How does a binder hold on to a row of helices where greasy and charged side chains sit side by side? Covering a leucine is worthwhile, but burying the aspartate next to it is costly unless something replaces the water it loses. That is the problem posed by this tetratricopeptide repeat protein from an unclassified Streptomyces, and the binder here is a nanobody.

Target sequence: MGAGTHEEALALDERTLEALRRVLGVEHPDTLRTATGLAADLADVGRVEEAVDLGEETLGVQRRVLGVEHPNTLATAHNLAVRLAAVGRVEEARTRCAPCATTV

Starting nanobody: QVQLQESGGGLVQAGGSLRLSCAASGNISSISVMGWYRQAPGKERELVAGILSSGVAVYADSVKGRFTISRDNAKNTVYLQMNSLKPEDTAVYYCAVLSGGPTGGGGRKLYWGQGTQVTVSS

Backbone model:
Amino acid sequence: MGAGTHEEALALDERTLEALRRVLGVEHPDTLRTATGLAADLADVGRVEEAVDLGEETLGVQRRVLGVEHPNTLATAHNLAVRLAAVGRVEEARTRCAPCATTV
Amino acid sequence: QVQLQESGGGLVQAGGSLRLSCAASGNISSISVMGWYRQAPGKERELVAGILSSGVAVYADSVKGRFTISRDNAKNTVYLQMNSLKPEDTAVYYCAVLSGGPTGGGGRKLYWGQGTQVTVSS
């Protein structure tokens, strides 16, 4: 049994997310779960700005549907802030998750 | 760890049909997508089809309308019904699962079985 690359996982998550958005809608739990997975895949292959864009979109939906204090919403906000900080967007990172920003 | 057991490959004439099966066992709770990839001689491995436990499926353009993926959640088994087979469908077909953490920061991983040969003669 073999293991695939992060690029292969990313490609499957992209196709899956496209289908989920069409079939179940953008607010469905399976759609949101796949979106957070795809953002992580993007970050793993170094496409961090794309991960940020998808994370912003996903967080917006989660805040509206699940609420700002829901564990899944908080996890998405945390991951988004880490990725923002990684590309030097520290003030945006702080806005998304104040505890996530490093003290400079 | 997930274990994958593939079956159903073989030799068939063009226009014929085959049905592939793959049973997943072991640590299956983290599986999000099950599906099939294929690799023809001299080519890169490509996605054929994938399916979630909800029944939502995706297909490569080259197989749409000819192949149907389905999933038996009780058996953790995925099936690929391949109709109207063409010589260009000749490849090793790999059962694949996408597994990963539910809400972590890390990405998902794709795992493959050992593969089963499908040969379509003209």

Residues are numbered sequentially along each chain, without antibody numbering. All the structures and binding outcomes are computed predictions, with no affinity measurements behind them. Each variant is built on the current lead, the best design so far, and compared with it.

We begin with L52M+L98I+G105K. Binder L52, in CDR2, rests on target T16 and L20. In CDR3, L98 covers target A9 and L12, while G105 skims A40, N79 and R83. The combination is expected to weaken the complex. M52 trades target T16 for D30, I98 loses A9, and K105 finds no steady partner. Binder R108 also loses its backbone hydrogen bond to target D41.

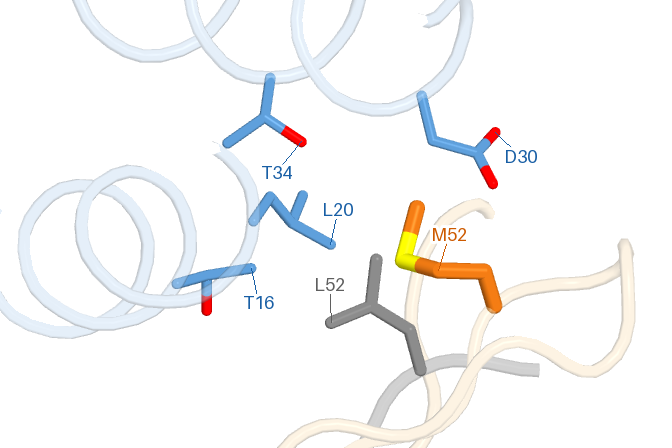
L52M with target T16, L20, D30 and T34, showing the old side chain in gray, the new in orange and the target in blue. In every panel, a dashed line is a polar contact in that particular model; the text follows the consensus of the predictions, so the two can differ.

Next comes L98I alone, replacing the leucine over target A9 and L12. It may render the binder less potent than the current lead. Again the contact with A9 disappears, as does binder R108's bond to target D41. Isoleucine branches closer to the backbone, which probably fits this spot less well and could account for the previous result too.

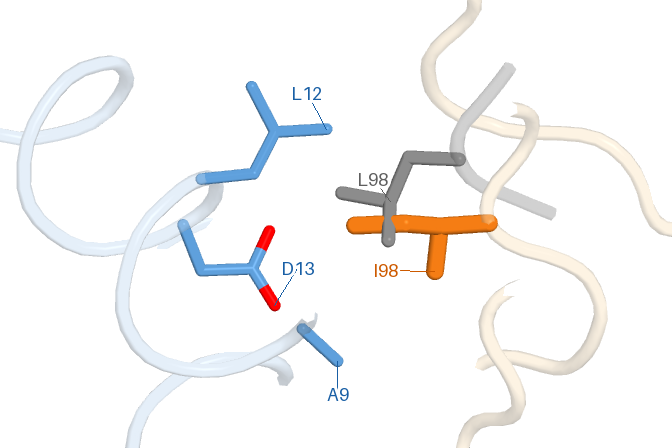
L98I beside target A9, L12 and D13.

G107F replaces a CDR3 glycine whose backbone hydrogen bonds to target D44. When introduced into this binder, it is predicted to impair binding. The ring lies against target H6 and D44, but the backbone bonds to D44 and, from binder R108, to D41 are gone. The new packing apparently cannot pay for a disturbed loop.

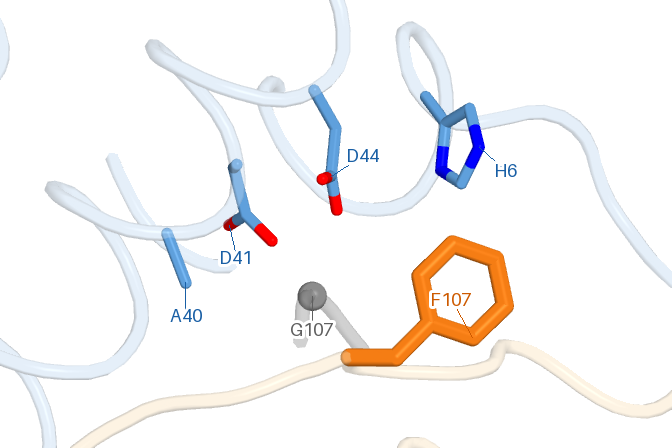
G107F with target H6, A40, D41 and D44.

G105K+L110H pairs the lightly engaged G105 with binder L110, which touches target E8 and forms a backbone-to-backbone hydrogen bond with G4. The pair is expected to weaken the complex greatly, and no reliable binding arrangement emerges. G105K appeared earlier with less damage, so suspicion falls on the more polar histidine at 110, though it is not tested alone.

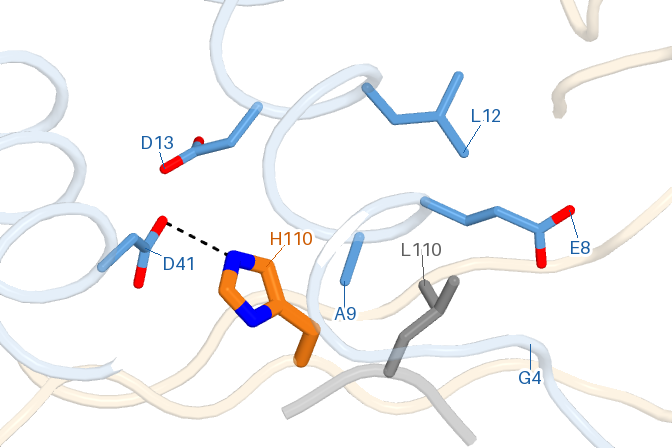
L110H near target G4, E8, A9 and L12.

In S54G+G106V+R108Y, binder S54 only grazes target L24 and D30, and G106 grazes A40 and D44. R108 is busier, with a salt bridge to target D13, packing on G37 and the backbone bond to D41. These mutations may render the binder far less potent. The model cannot place it with confidence. Losing the salt bridge is a plausible cause, but the other mutations could contribute.

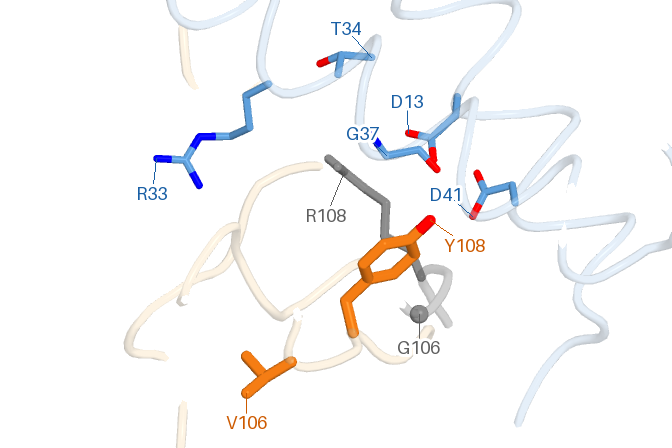
R108Y and G106V overlaid on the earlier design's pose, with target D13, R33, G37 and D41.

S32W+P102H+G105R changes three residues that do little at the interface. Binder S32, in CDR1, has no steady partner, P102 brushes target T36, and G105 skims A40, N79 and R83. Together they are predicted to improve binding, and this variant becomes the current lead.

W32 lies against target D30 and R33 and hydrogen bonds to T34, while binder H102 and R105 make only glancing contacts. Binder R108 gives up target G37 but gains a hydrogen bond to the backbone of R33. Tryptophan offers both a broad face and a hydrogen bond donor, making it the likeliest contributor, although no variant isolates it.

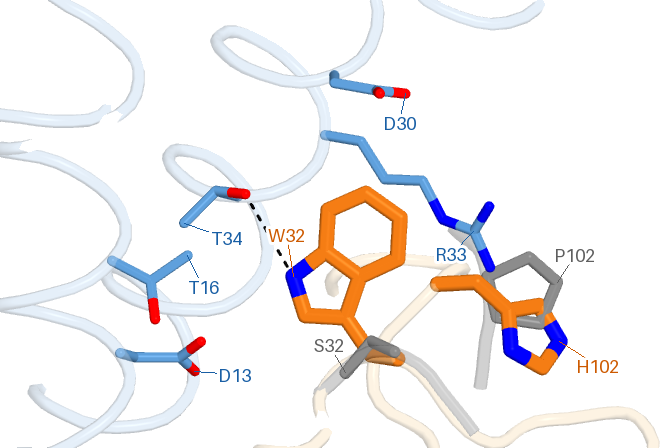
S32W and P102H with target D13, T16, D30, R33 and T34.

L110I alters the binder leucine that now sits on target E8 and A9 and bonds to the backbone of G4. It is expected to strengthen the complex, and is carried forward. I110 keeps those interactions and adds packing on target G4 and L12, probably because its shape fills the space better. The same swap was unfavorable at 98, so the choice between these isomers depends on the local surface.

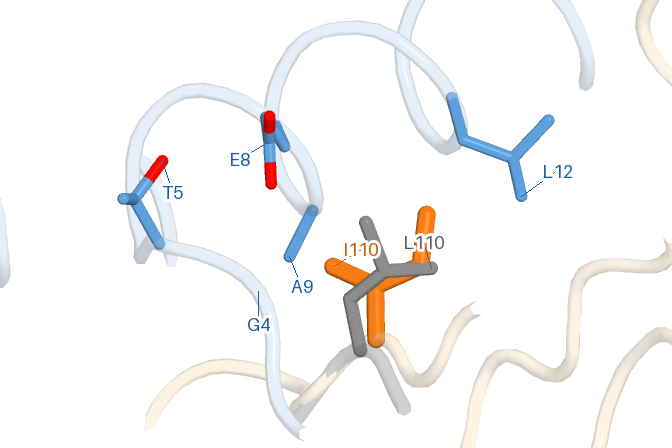
L110I among target G4, T5, E8, A9 and L12.

G107A adds just a methyl group to the binder glycine that bonds to target D44. It may render the binder far less potent than the current lead. A107 has no stable contact, and binder G104 and R108 lose hydrogen bonds to target R83 and R33 respectively. Since small and large replacements both fare poorly, the loop may need a backbone shape that only glycine adopts easily.

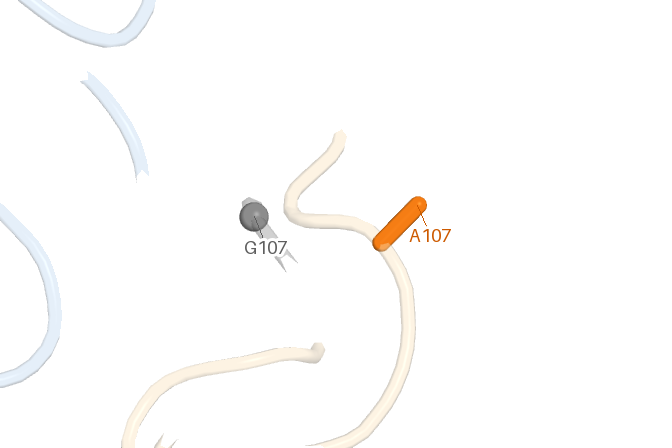
G107A with the old binder overlaid on the new pose, and no target residue close enough to draw.

Now consider V58A+G104S+R108K. Binder V58 rests on target A19, the G104 backbone bonds to N79 and R83, and R108 links D13, R33 and D41. In this binder, the set is predicted to impair binding severely. A58 makes only faint contact and S104 loses target R83. K108 forms salt bridges with target D13 and D41, yet the backbone bonds from binder T103 to N79 and G107 to D44 vanish. Keeping the positive charge does not seem enough to offset these losses.

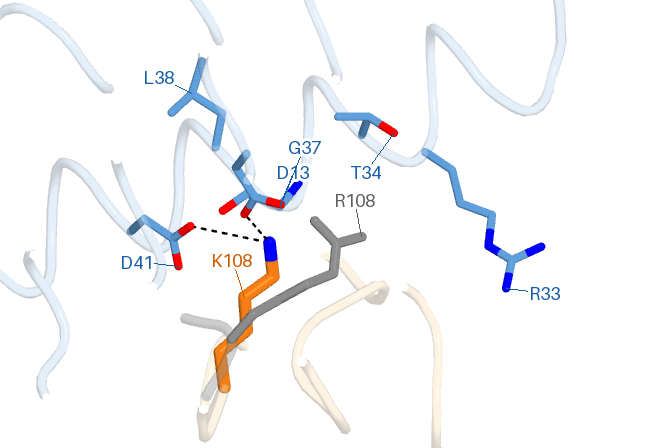
R108K with target D13, R33, G37 and D41.

H102L+G104P+G106A changes binder H102, which brushes target R33, along with G104, bonded to N79 and R83, and G106, which grazes A40 and D44. It is expected to weaken the complex greatly. L102 has no steady partner and A106 remains peripheral. P104 touches target A75 but loses both hydrogen bonds, and binder T103 lets go of N79. Proline restricts the backbone and lacks an amide hydrogen, so it is the natural suspect.

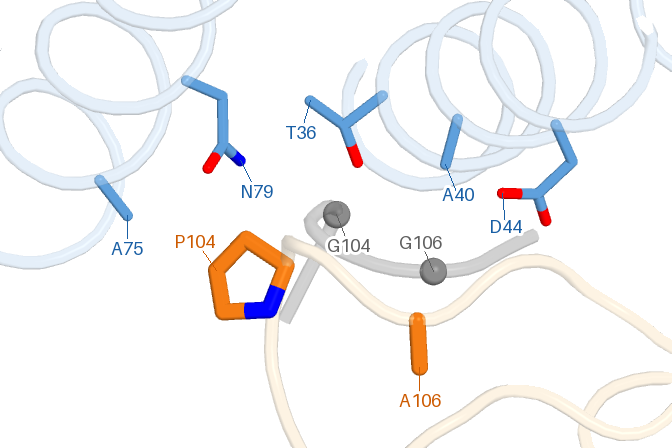
G104P and G106A with target A40, D44, A75 and N79.

L52R+G106K+R108Y replaces binder L52, now lying on target L20 and D30, as well as the peripheral G106 and the arginine paired with D13. It may render the binder much less potent. R52 gains a salt bridge to target D30 but leaves L20, and binder W32 and S54 lose their hold on D30. K106 adds little, and Y108 touches target D13 without balancing its charge. The new ion pair probably costs more than it returns.

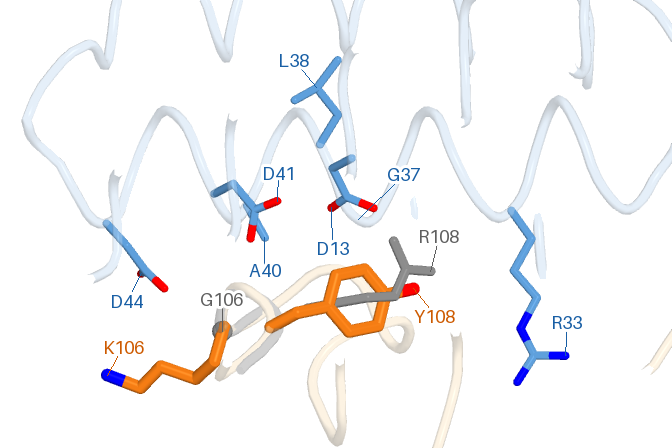
R108Y and G106K with target D13, R33, G37, D41 and D44.

H102Q swaps the binder histidine that brushes target R33. When introduced, it is predicted to have essentially no effect on binding, and the current lead keeps H102. Glutamine makes no lasting contact, suggesting that the histidine's light touch is worth little.

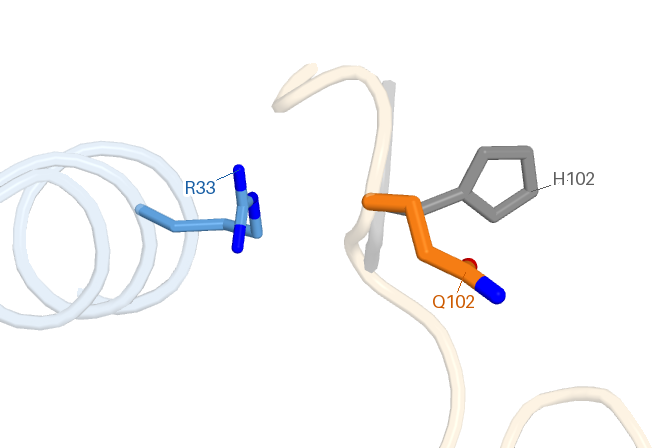
H102Q beside target R33.

V33I+L52S enlarges a binder valine that grazes target T16 and shrinks the leucine on L20 and D30. The pair is expected to weaken the complex greatly. I33 gains packing on target L12 and T16, but S52 hardly reaches its neighbors, and binder W32, V58 and I110 each lose a contact. Serine likely leaves a hydrophobic patch poorly covered, though I33 may share the blame.

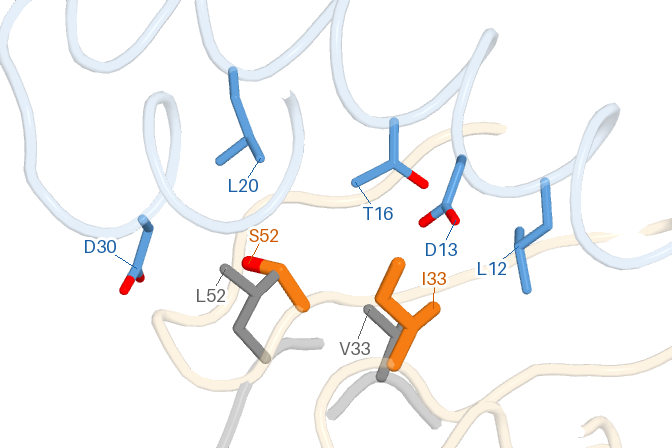
L52S and V33I with target L12, T16, L20 and D30.

V56H+G106Y changes binder V56, resting on target L24, and G106, at the edge of A40 and D44. It may render the binder more potent, and the variant becomes the current lead. H56 still rests on L24 and Y106 still only grazes A40 and D44. The contacts do not explain the gain or show which mutation supplies it.

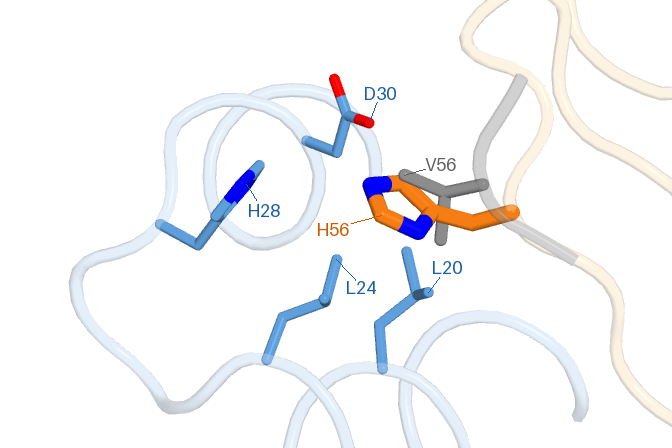
V56H with target L20, L24, H28 and D30.

L52F puts an aromatic ring in place of the binder leucine on target L20 and D30. When introduced, it is predicted to impair binding severely, leaving no dependable model of the complex. Alongside the variants carrying methionine, arginine and serine here, this suggests a snug site where shape matters as well as hydrophobicity.

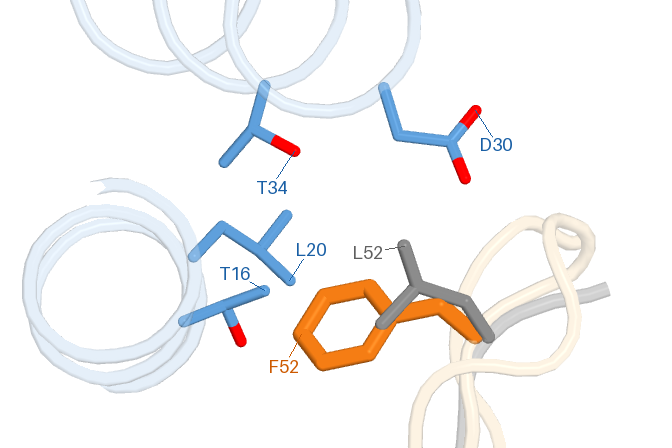
L52F overlaid on the earlier design's pose, with target T16, L20, D30 and T34.

R108Y+I110Q replaces the binder arginine that bridges to target D13 and the isoleucine nestled against G4, E8, A9 and L12. It is expected to weaken the complex greatly. No trustworthy arrangement emerges, plausibly because a charge pair and a nonpolar contact are removed together.

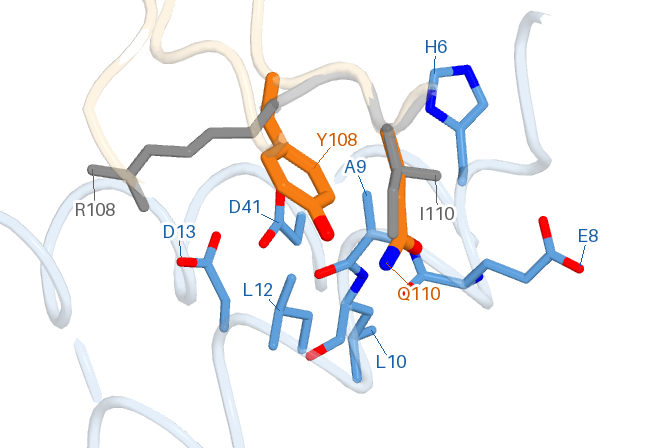
R108Y and I110Q overlaid on the earlier design's pose, with target E8, A9, L12, D13 and D41.

The best design overall carries S32W+V56H+P102H+G105R+G106Y+L110I. It is predicted to bind far better than the starting nanobody, with a confidently modelled interface.

Final sequence: QVQLQESGGGLVQAGGSLRLSCAASGNISSIWVMGWYRQAPGKERELVAGILSSGHAVYADSVKGRFTISRDNAKNTVYLQMNSLKPEDTAVYYCAVLSGGHTGRYGRKIYWGQGTQVTVSS

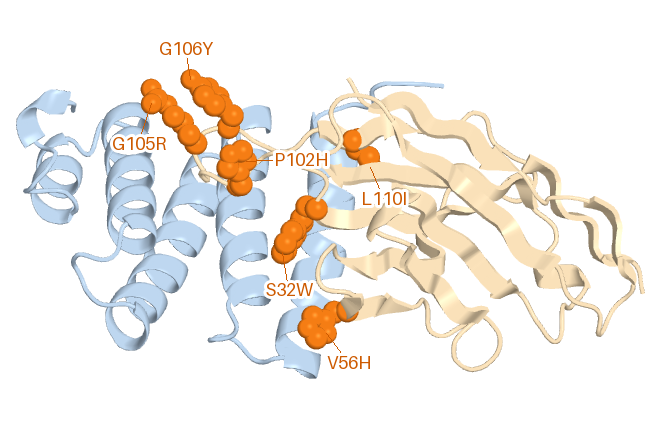
The final complex, with the target in pale blue, the binder in pale orange and side chains that differ from the start as orange spheres.

So what does this target want? The predictions favor closely fitted aliphatic side chains on its nonpolar patches: binder L98 and I110 over target A9 and L12, and L52 against L20. Framework residues complete the interface, with binder Y37 and L47 on target L12 and W112 on M1, G2 and E8.

For the polar surface, the predictions favor binder R108 opposite target D13, and W32 across D30, R33 and T34, though neither is tested alone. They also favor glycine at binder 107 and probably 104, preserving backbone bonds to target D44, N79 and R83. Binder 102, 105 and 106 touch only lightly and leave more room to experiment, and 56 accepts histidine against target L24.

The changes to avoid, by these predictions, are reshaping the leucines at binder 52 and 98, putting a polar residue at 110, removing the arginine at 108, and adding side chains that cost CDR3 its backbone hydrogen bonds.